Engineer: Which surface of the target, a bacterial MFS transporter permease, does the binder cover? The binder is a 94-residue minibinder, and these are the sequences.

Target: MTKQFKEIVISKDKAVFWLDSHGRWHNKHGQFEHRKIIDFFHSSIRKDKDGYFVAQATESYLEKVYFRYEDTAIFVFNVIKNESIFLLLNTKKQIKLNPEELYIKDDYLYTWDEEDLVKFNEQSMMKISKYMENDNEVYFINLNDKRYKIRTLG

Starting binder: EEEEEEEEEEEFEELLLEAFRKYRRRSRRNGRSRSKTFDLEAFLKVIRPVVPNNPFLRRFLRRVLRRFKEGKPISKLTLMVFLMRAYDRYRRRQ

A model of the two together, with the target as the first chain:
Amino acid sequence: MTKQFKEIVISKDKAVFWLDSHGRWHNKHGQFEHRKIIDFFHSSIRKDKDGYFVAQATESYLEKVYFRYEDTAIFVFNVIKNESIFLLLNTKKQIKLNPEELYIKDDYLYTWDEEDLVKFNEQSMMKISKYMENDNEVYFINLNDKRYKIRTLG
Amino acid sequence: EEEEEEEEEEEFEELLLEAFRKYRRRSRRNGRSRSKTFDLEAFLKVIRPVVPNNPFLRRFLRRVLRRFKEGKPISKLTLMVFLMRAYDRYRRRQ
């Protein structure tokens, strides 16, 4: 078992930054404020069998910084409606909404991208809310003249 | 043009986000987590300073929020759903 290039690995316990329950990056001094740095951190999130990490690769090295996160590591940052509803993730990946995978927990909306749990941030919840209904304390989403019930957990 | 309509929608969304953020901060000061009934009067106090000098938004918010003041308690998500759908319908009829 021979490595082809070196990896630099920072364990979750040693990483100096973390992701909060609203999708904001922090270190000991506070919340990140520089837009390009924030965008780099989000777009560099990757996952392997050991968890989520921020990746930076050069020709010779892969630096993997595993990080703590309070709720989820993947978020919906924007909602785009055309013929269907599409979700733009913090990682810049776009996925098609599957209304049967939506669920609500603690007043927040969640879904799945394969095995990744995805949480809607407040802005994306605001954008998707205009396609939703609450009828007798049950939430629904309307898509293509169909009404889908959204489960509530907890 | 369409750019002005998109800016108006984004402005409304940002207004609501700021109001919910301020409401959440006020609720945390009491050492409470949540799952309590949504305090509409507290929400109205935080949304008022963020409403710009836009008479249509002020009139819309007053009319819509009065409806909930007479009703049963409401969660943040339910209020969000109602406000965004109501705003969309109101804008289309204008």
């Amino acid at each position: 078992m021979t490595k082809q290039f070196k990896e630099i690995v920072i364990s979750k316990d040693k990483a100096v930054f973390w992701l909060d329950s609203h999708g904001r990056w922090h270190n000991k001094h506070g919340q990140f404020e520089h837009r390009k740095i924030i965008d780099f951190f989000h777009s560099s999130i990757r996952k392997d069998k050991d968890g989520y990490f921020v990746a930076q690769a050069t020709e010779s090295y892969l630096e993997k910084v595993y990080f703590r996160y309070e709720d989820t590591a993947i978020f919906v940052f924007n909602v785009i409606k055309n013929e269907s509803i599409f979700l733009l993730l913090n990682t810049k990946k776009q996925i098609k909404l599957n209304p049967e995978e939506l669920y609500i927990k603690d007043d927040y909306l969640y879904t799945w991208d394969e095995e990744d749990l995805v949480k809607f941030n407040e802005q994306s919840m605001m954008k998707i809310s205009k396609y939703m209904e609450n009828d007798n304390e049950v939430y629904f989403i309307n898509l293509n003249d169909k009404r889908y019930k959204i489960r509530t957990l907890g | 043009e369409e750019e002005e309509e998109e800016e108006e929608e984004e402005e409304f969304e940002e207004l609501l986000l700021e109001a919910f953020r301020k409401y959440r901060r006020r609720s945390r000061r009491n050492g409470r987590s949540r799952s309590k009934t949504f305090d509409l009067e507290a929400f109205l106090k935080v949304i008022r300073p963020v409403v710009p000098n836009n008479p249509f938004l002020r009139r819309f918010l007053r009319r819509v929020l009065r409806r909930f003041k007479e009703g049963k308690p409401i969660s943040k998500l339910t209020l969000m759903v109602f406000l965004m759908r109501a705003y969309d319908r109101y804008r289309r009829r204008q």

Analyst: It covers a helical stretch of the target from E122 to K130, with methionines M125 and M126 among charged residues, plus neighboring strand and loop residues such as D107 and Y139. The binder's first and fourth helices make most of the contacts. Every structure and binding outcome here is computed rather than measured.

Engineer: Taking the starting design as the template, is M80E expected to increase affinity?

Analyst: No, a large decrease is expected. The binder's M80, in helix 4, rests against the target's M125 and M126, and with glutamate the complex has no reliable predicted arrangement. Burying a charge against two methionines is probably too costly.

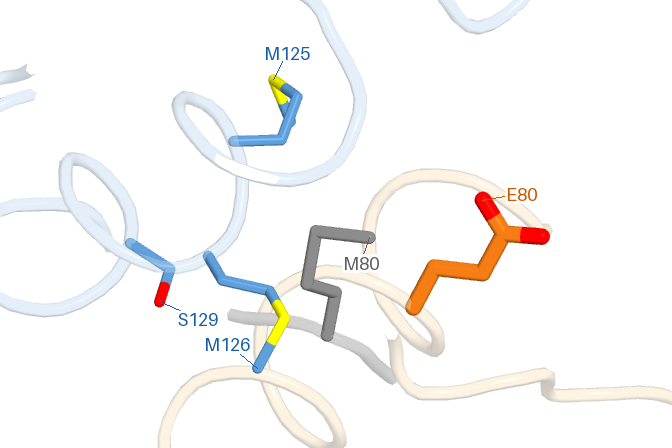
M80E near the target's M125, M126 and S129, with the old side chain gray, the new one orange and target residues blue. Dashes in these pictures mark polar contacts in a single prediction; the description keeps to bonds found in a majority of the models.

Engineer: Does the E9Q candidate outperform the template?

Analyst: No, they are predicted to bind alike. In helix 1, the binder's E9 only grazes the target's K130. Glutamine sits against that lysine more fully, while the binder's T78 stops packing against the target's N134. The template stays.

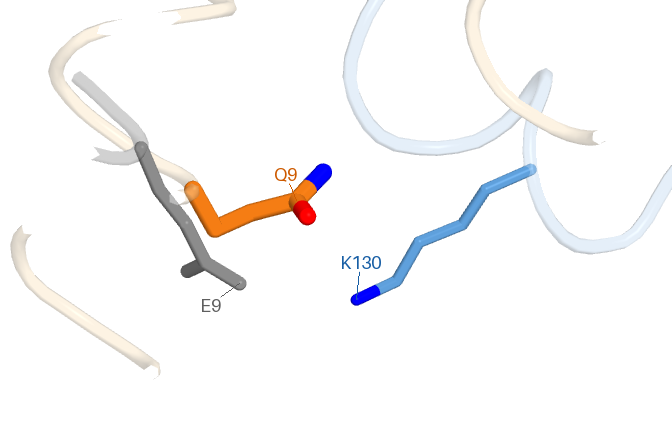
E9Q beside the target's K130.

Engineer: True or false: E13L+M84L would boost affinity.

Analyst: False; predicted affinity drops sharply. The binder's E13, in helix 1, touches the target's M126 and forms a salt bridge with K127, while M84, in helix 4, lies across the target's M126, S129 and K130. The candidate cannot be placed with confidence. Leucine cannot keep the salt bridge, but either substitution could be responsible.

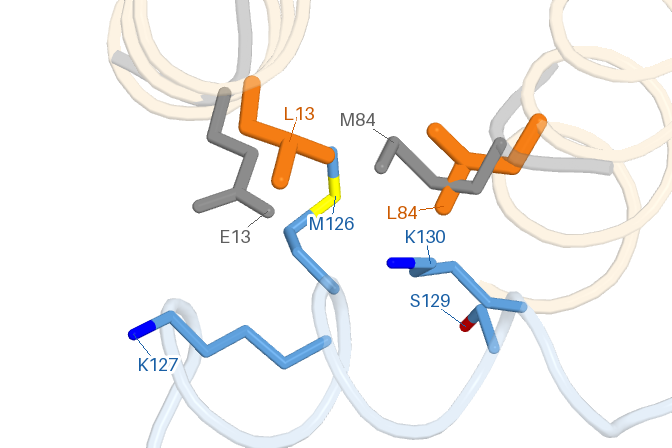
E13L+M84L near the target's M126, K127, S129 and K130.

Engineer: Where does M84Q alone stand relative to the template?

Analyst: Ahead in predicted binding. Glutamine keeps the contacts with the target's S129 and K130 and adds hydrogen bonds to S129 and the M126 backbone. An amide of similar reach to methionine seems to suit this polar edge, even though the binder's T78 loses its hold on the target's N134. This becomes the template.

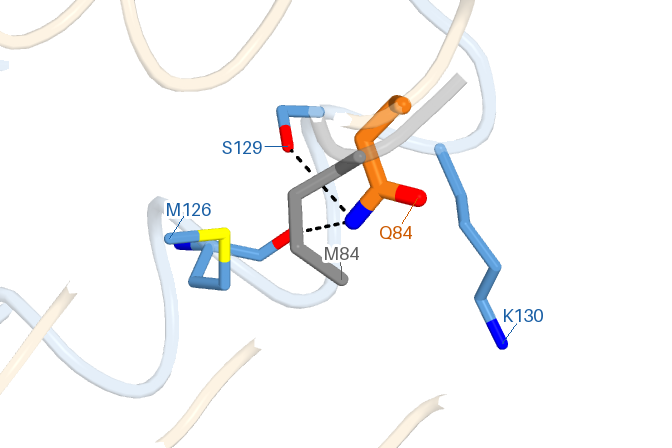
M84Q with the target's M126, S129 and K130.

Engineer: On this template, is E9Q likely to strengthen binding?

Analyst: Yes, likely. Here the binder's E9 forms a salt bridge with the target's K130, whereas Q9 only brushes it, so the contacts do not explain the gain. The same substitution was neutral before M84Q, which suggests that its effect depends on the background. The template now carries both.

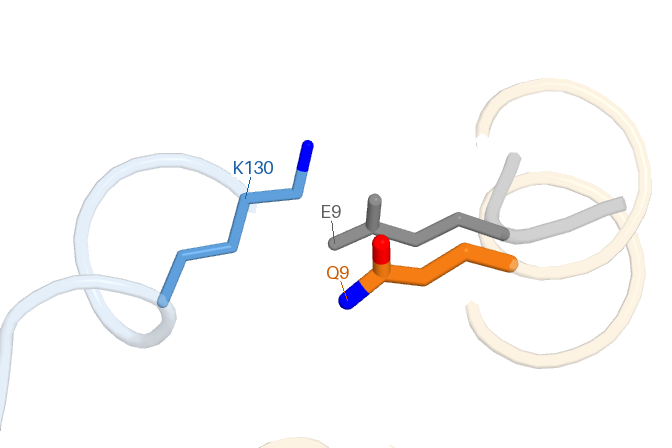
E9Q and the target's K130.

Engineer: Does K76Y+V81A compromise binding?

Analyst: Yes, severely, according to the prediction. Both sit in the binder's helix 4. K76 forms a salt bridge with the target's E122 and hydrogen bonds with Y108 and, through the backbone, D107. V81 nestles against the target's M132, E133 and Y139. The candidate finds no dependable placement. Losing the charge, shrinking the valine or both could account for that.

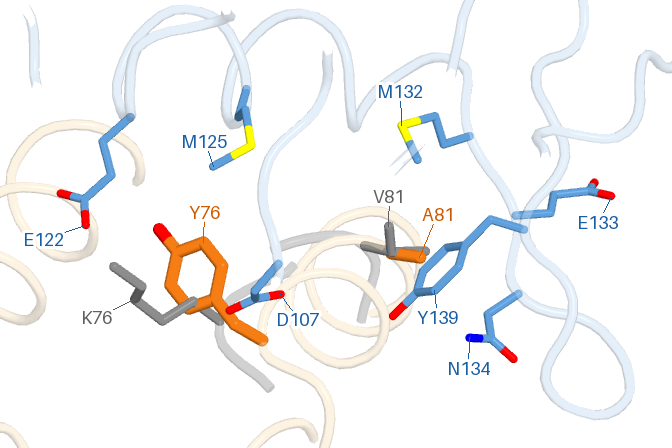
K76Y+V81A laid onto the template's pose, near the target's D107, E122, M125, M132 and Y139.

Engineer: Is R67Q+M80Y expected to raise affinity?

Analyst: No, a decrease is expected. The binder's Y80 keeps methionine's contacts with the target's M125 and M126 and hydrogen bonds to E122. In the binder's helix 3, however, Q67 gives up arginine's salt bridge with the target's E137. Either that loss or the bulkier ring might outweigh the new bonds.

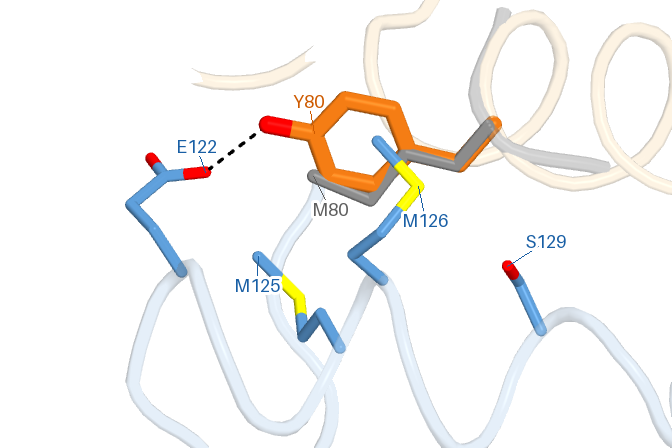
M80Y among the target's E122, M125, M126 and S129.

Engineer: Does E13V outperform the template?

Analyst: No, it underperforms by a wide predicted margin. In this template the binder's E13 touches the target's M126 without a steady salt bridge, and valine touches M126 too. The contacts therefore say little, though valine removes a negative charge near the target's lysines and is less favorable in a helix.

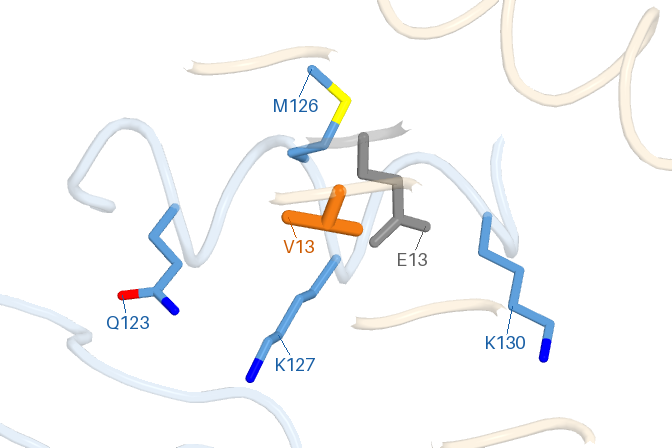
E13V near the target's Q123, M126, K127 and K130.

Engineer: True or false: E13I would boost affinity.

Analyst: False; modelled affinity again falls steeply. Isoleucine keeps the contact with the target's M126 and also reaches K127. Extra nonpolar contact apparently cannot replace what glutamate offers.

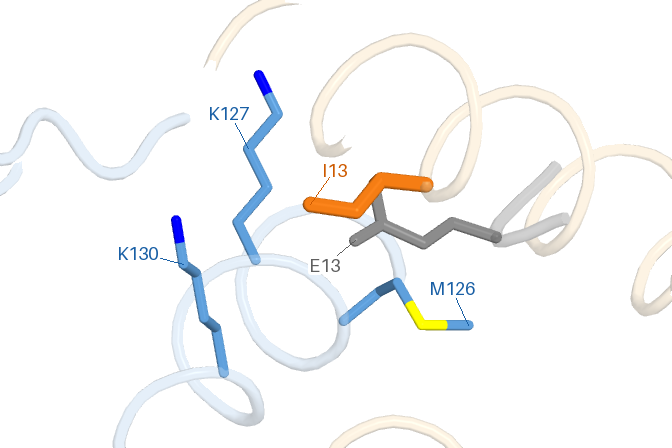
E13I near the target's M126, K127 and K130.

Engineer: And where does E13Q stand?

Analyst: Behind the template in predicted binding, though less so than valine or isoleucine. Glutamine touches the target's M126 just as glutamate does and has nearly the same shape. That suggests the charge matters, with a long polar side chain a partial stand-in. The binder keeps E13.

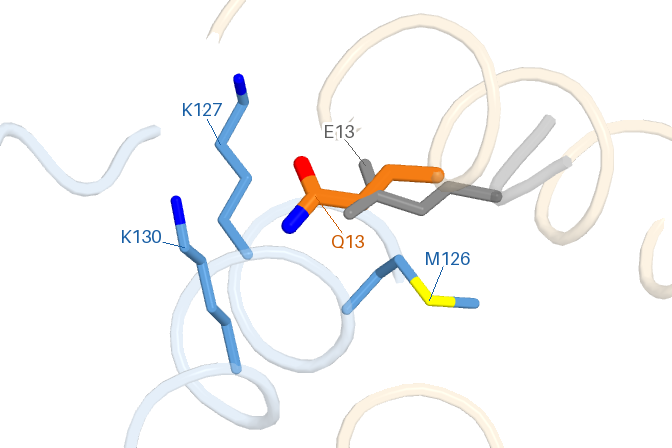
E13Q near the target's M126, K127 and K130.

Engineer: Is Q9S likely to strengthen binding?

Analyst: No, it probably weakens it. Both glutamine and serine at this binder position merely skim the target's K130, so the contacts give no clear reason. Serine's shorter reach or weaker preference for a helix may contribute.

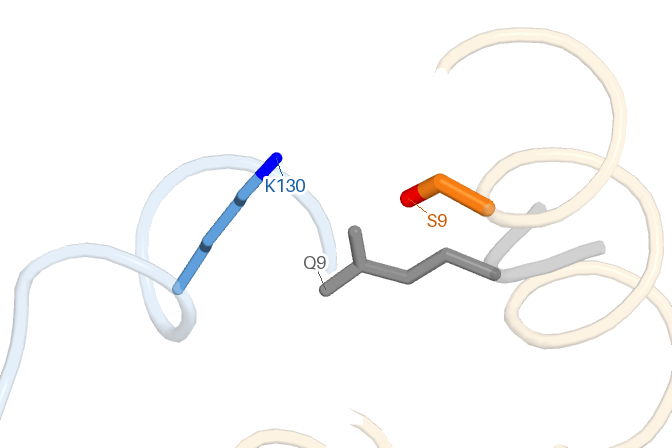
Q9S beside the target's K130.

Engineer: Does E8N+R25A compromise binding?

Analyst: No, it is a predicted improvement. Both positions lie in the binder's helix 1, and neither makes lasting contact with the target before or after. The effect may be indirect, and neither substitution can be credited alone. Both join the template.

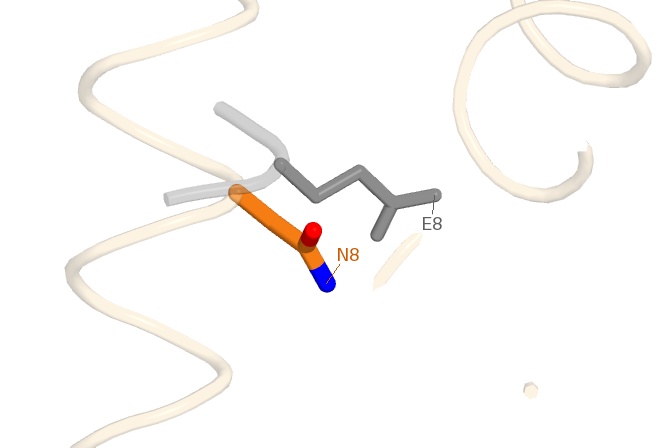
E8N, with no target residue close enough to be drawn.

Engineer: Is Q9T+R24W expected to increase affinity?

Analyst: No, a decrease is expected. The binder's Q9 rests against the target's K130 in this template, and threonine hardly reaches it. The binder's R24, in helix 1, sits close to the target's own R24 but also forms a salt bridge with E122. Tryptophan removes both the repulsion and the attraction, making no stable contact. Other salt bridges appear, but the one between the binder's E13 and the target's K127 goes. Neither substitution can be singled out.

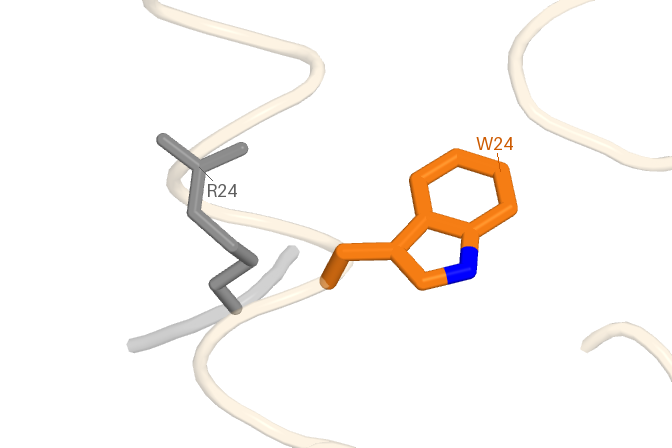
R24W with the old binder laid onto the new pose and no target residue close enough to be drawn.

Engineer: Does K76F+V81T outperform the template?

Analyst: No, it is predicted to underperform badly. The binder's F76 keeps the backbone hydrogen bond to the target's D107 and leans on E122 and M125, but loses lysine's salt bridge with E122 and hydrogen bond to Y108. T81 still touches the target's M132 and Y139, but no longer E133. Helix 1 also loses contacts. The lost lysine bonds are a plausible cause, although position 81 changes too.

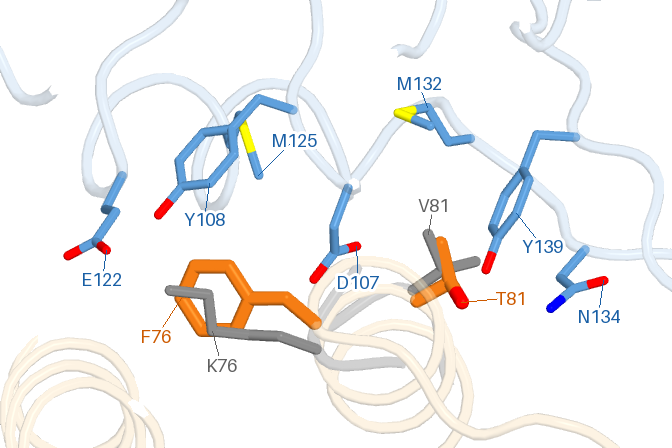
K76F+V81T near the target's D107, Y108, E122, M125, M132 and Y139.

Engineer: True or false: L77R+M80V would boost affinity.

Analyst: False; computed affinity goes far down. The binder's L77, in helix 4, fits against the target's I104, M132 and Y139, and M80 covers M125 and M126. The candidate has no trustworthy binding geometry. Arginine brings charge into a largely nonpolar site and valine shortens the reach toward the methionines, so either could hurt.

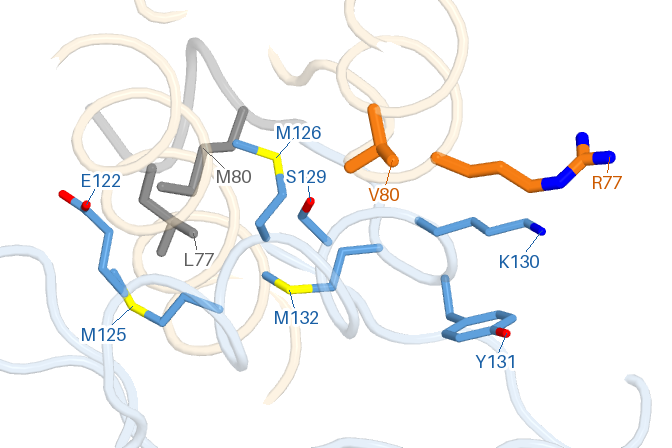
L77R+M80V laid onto the template's pose, near the target's E122, M125, M126 and M132.

Engineer: Which design is best overall?

Analyst: The one carrying E8N+E9Q+R25A+M84Q. It is predicted to bind far better than the start, with a confidently modelled interface.

Final binder: EEEEEEENQEEFEELLLEAFRKYRARSRRNGRSRSKTFDLEAFLKVIRPVVPNNPFLRRFLRRVLRRFKEGKPISKLTLMVFLQRAYDRYRRRQ

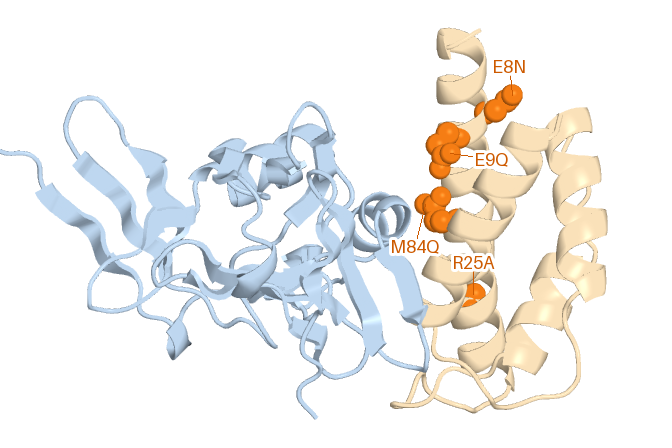
The final complex, with the target pale blue, the binder pale orange and side chains that differ from the start as orange spheres.

Engineer: What does this target want from a binder?

Analyst: The predictions favor a nonpolar center with a polar rim. The binder's L16, L17, F20 and M80 gather around the target's M126, while L77 and V81 cover M132 and Y139. Around them, the binder's E13 pairs with the target's K127, its K76 and R24 with E122, and its R85 with E133. Glutamine is favored at binder position 84, where it hydrogen bonds to the target's helix, and at position 9, for less clear reasons.

The predictions argue most directly against a negative charge at binder position 80, valine, isoleucine or glutamine at 13, and serine at 9. Aromatics at 76, arginine at 77 and alanine or threonine at 81 also look unfavorable, though that evidence comes only from paired substitutions.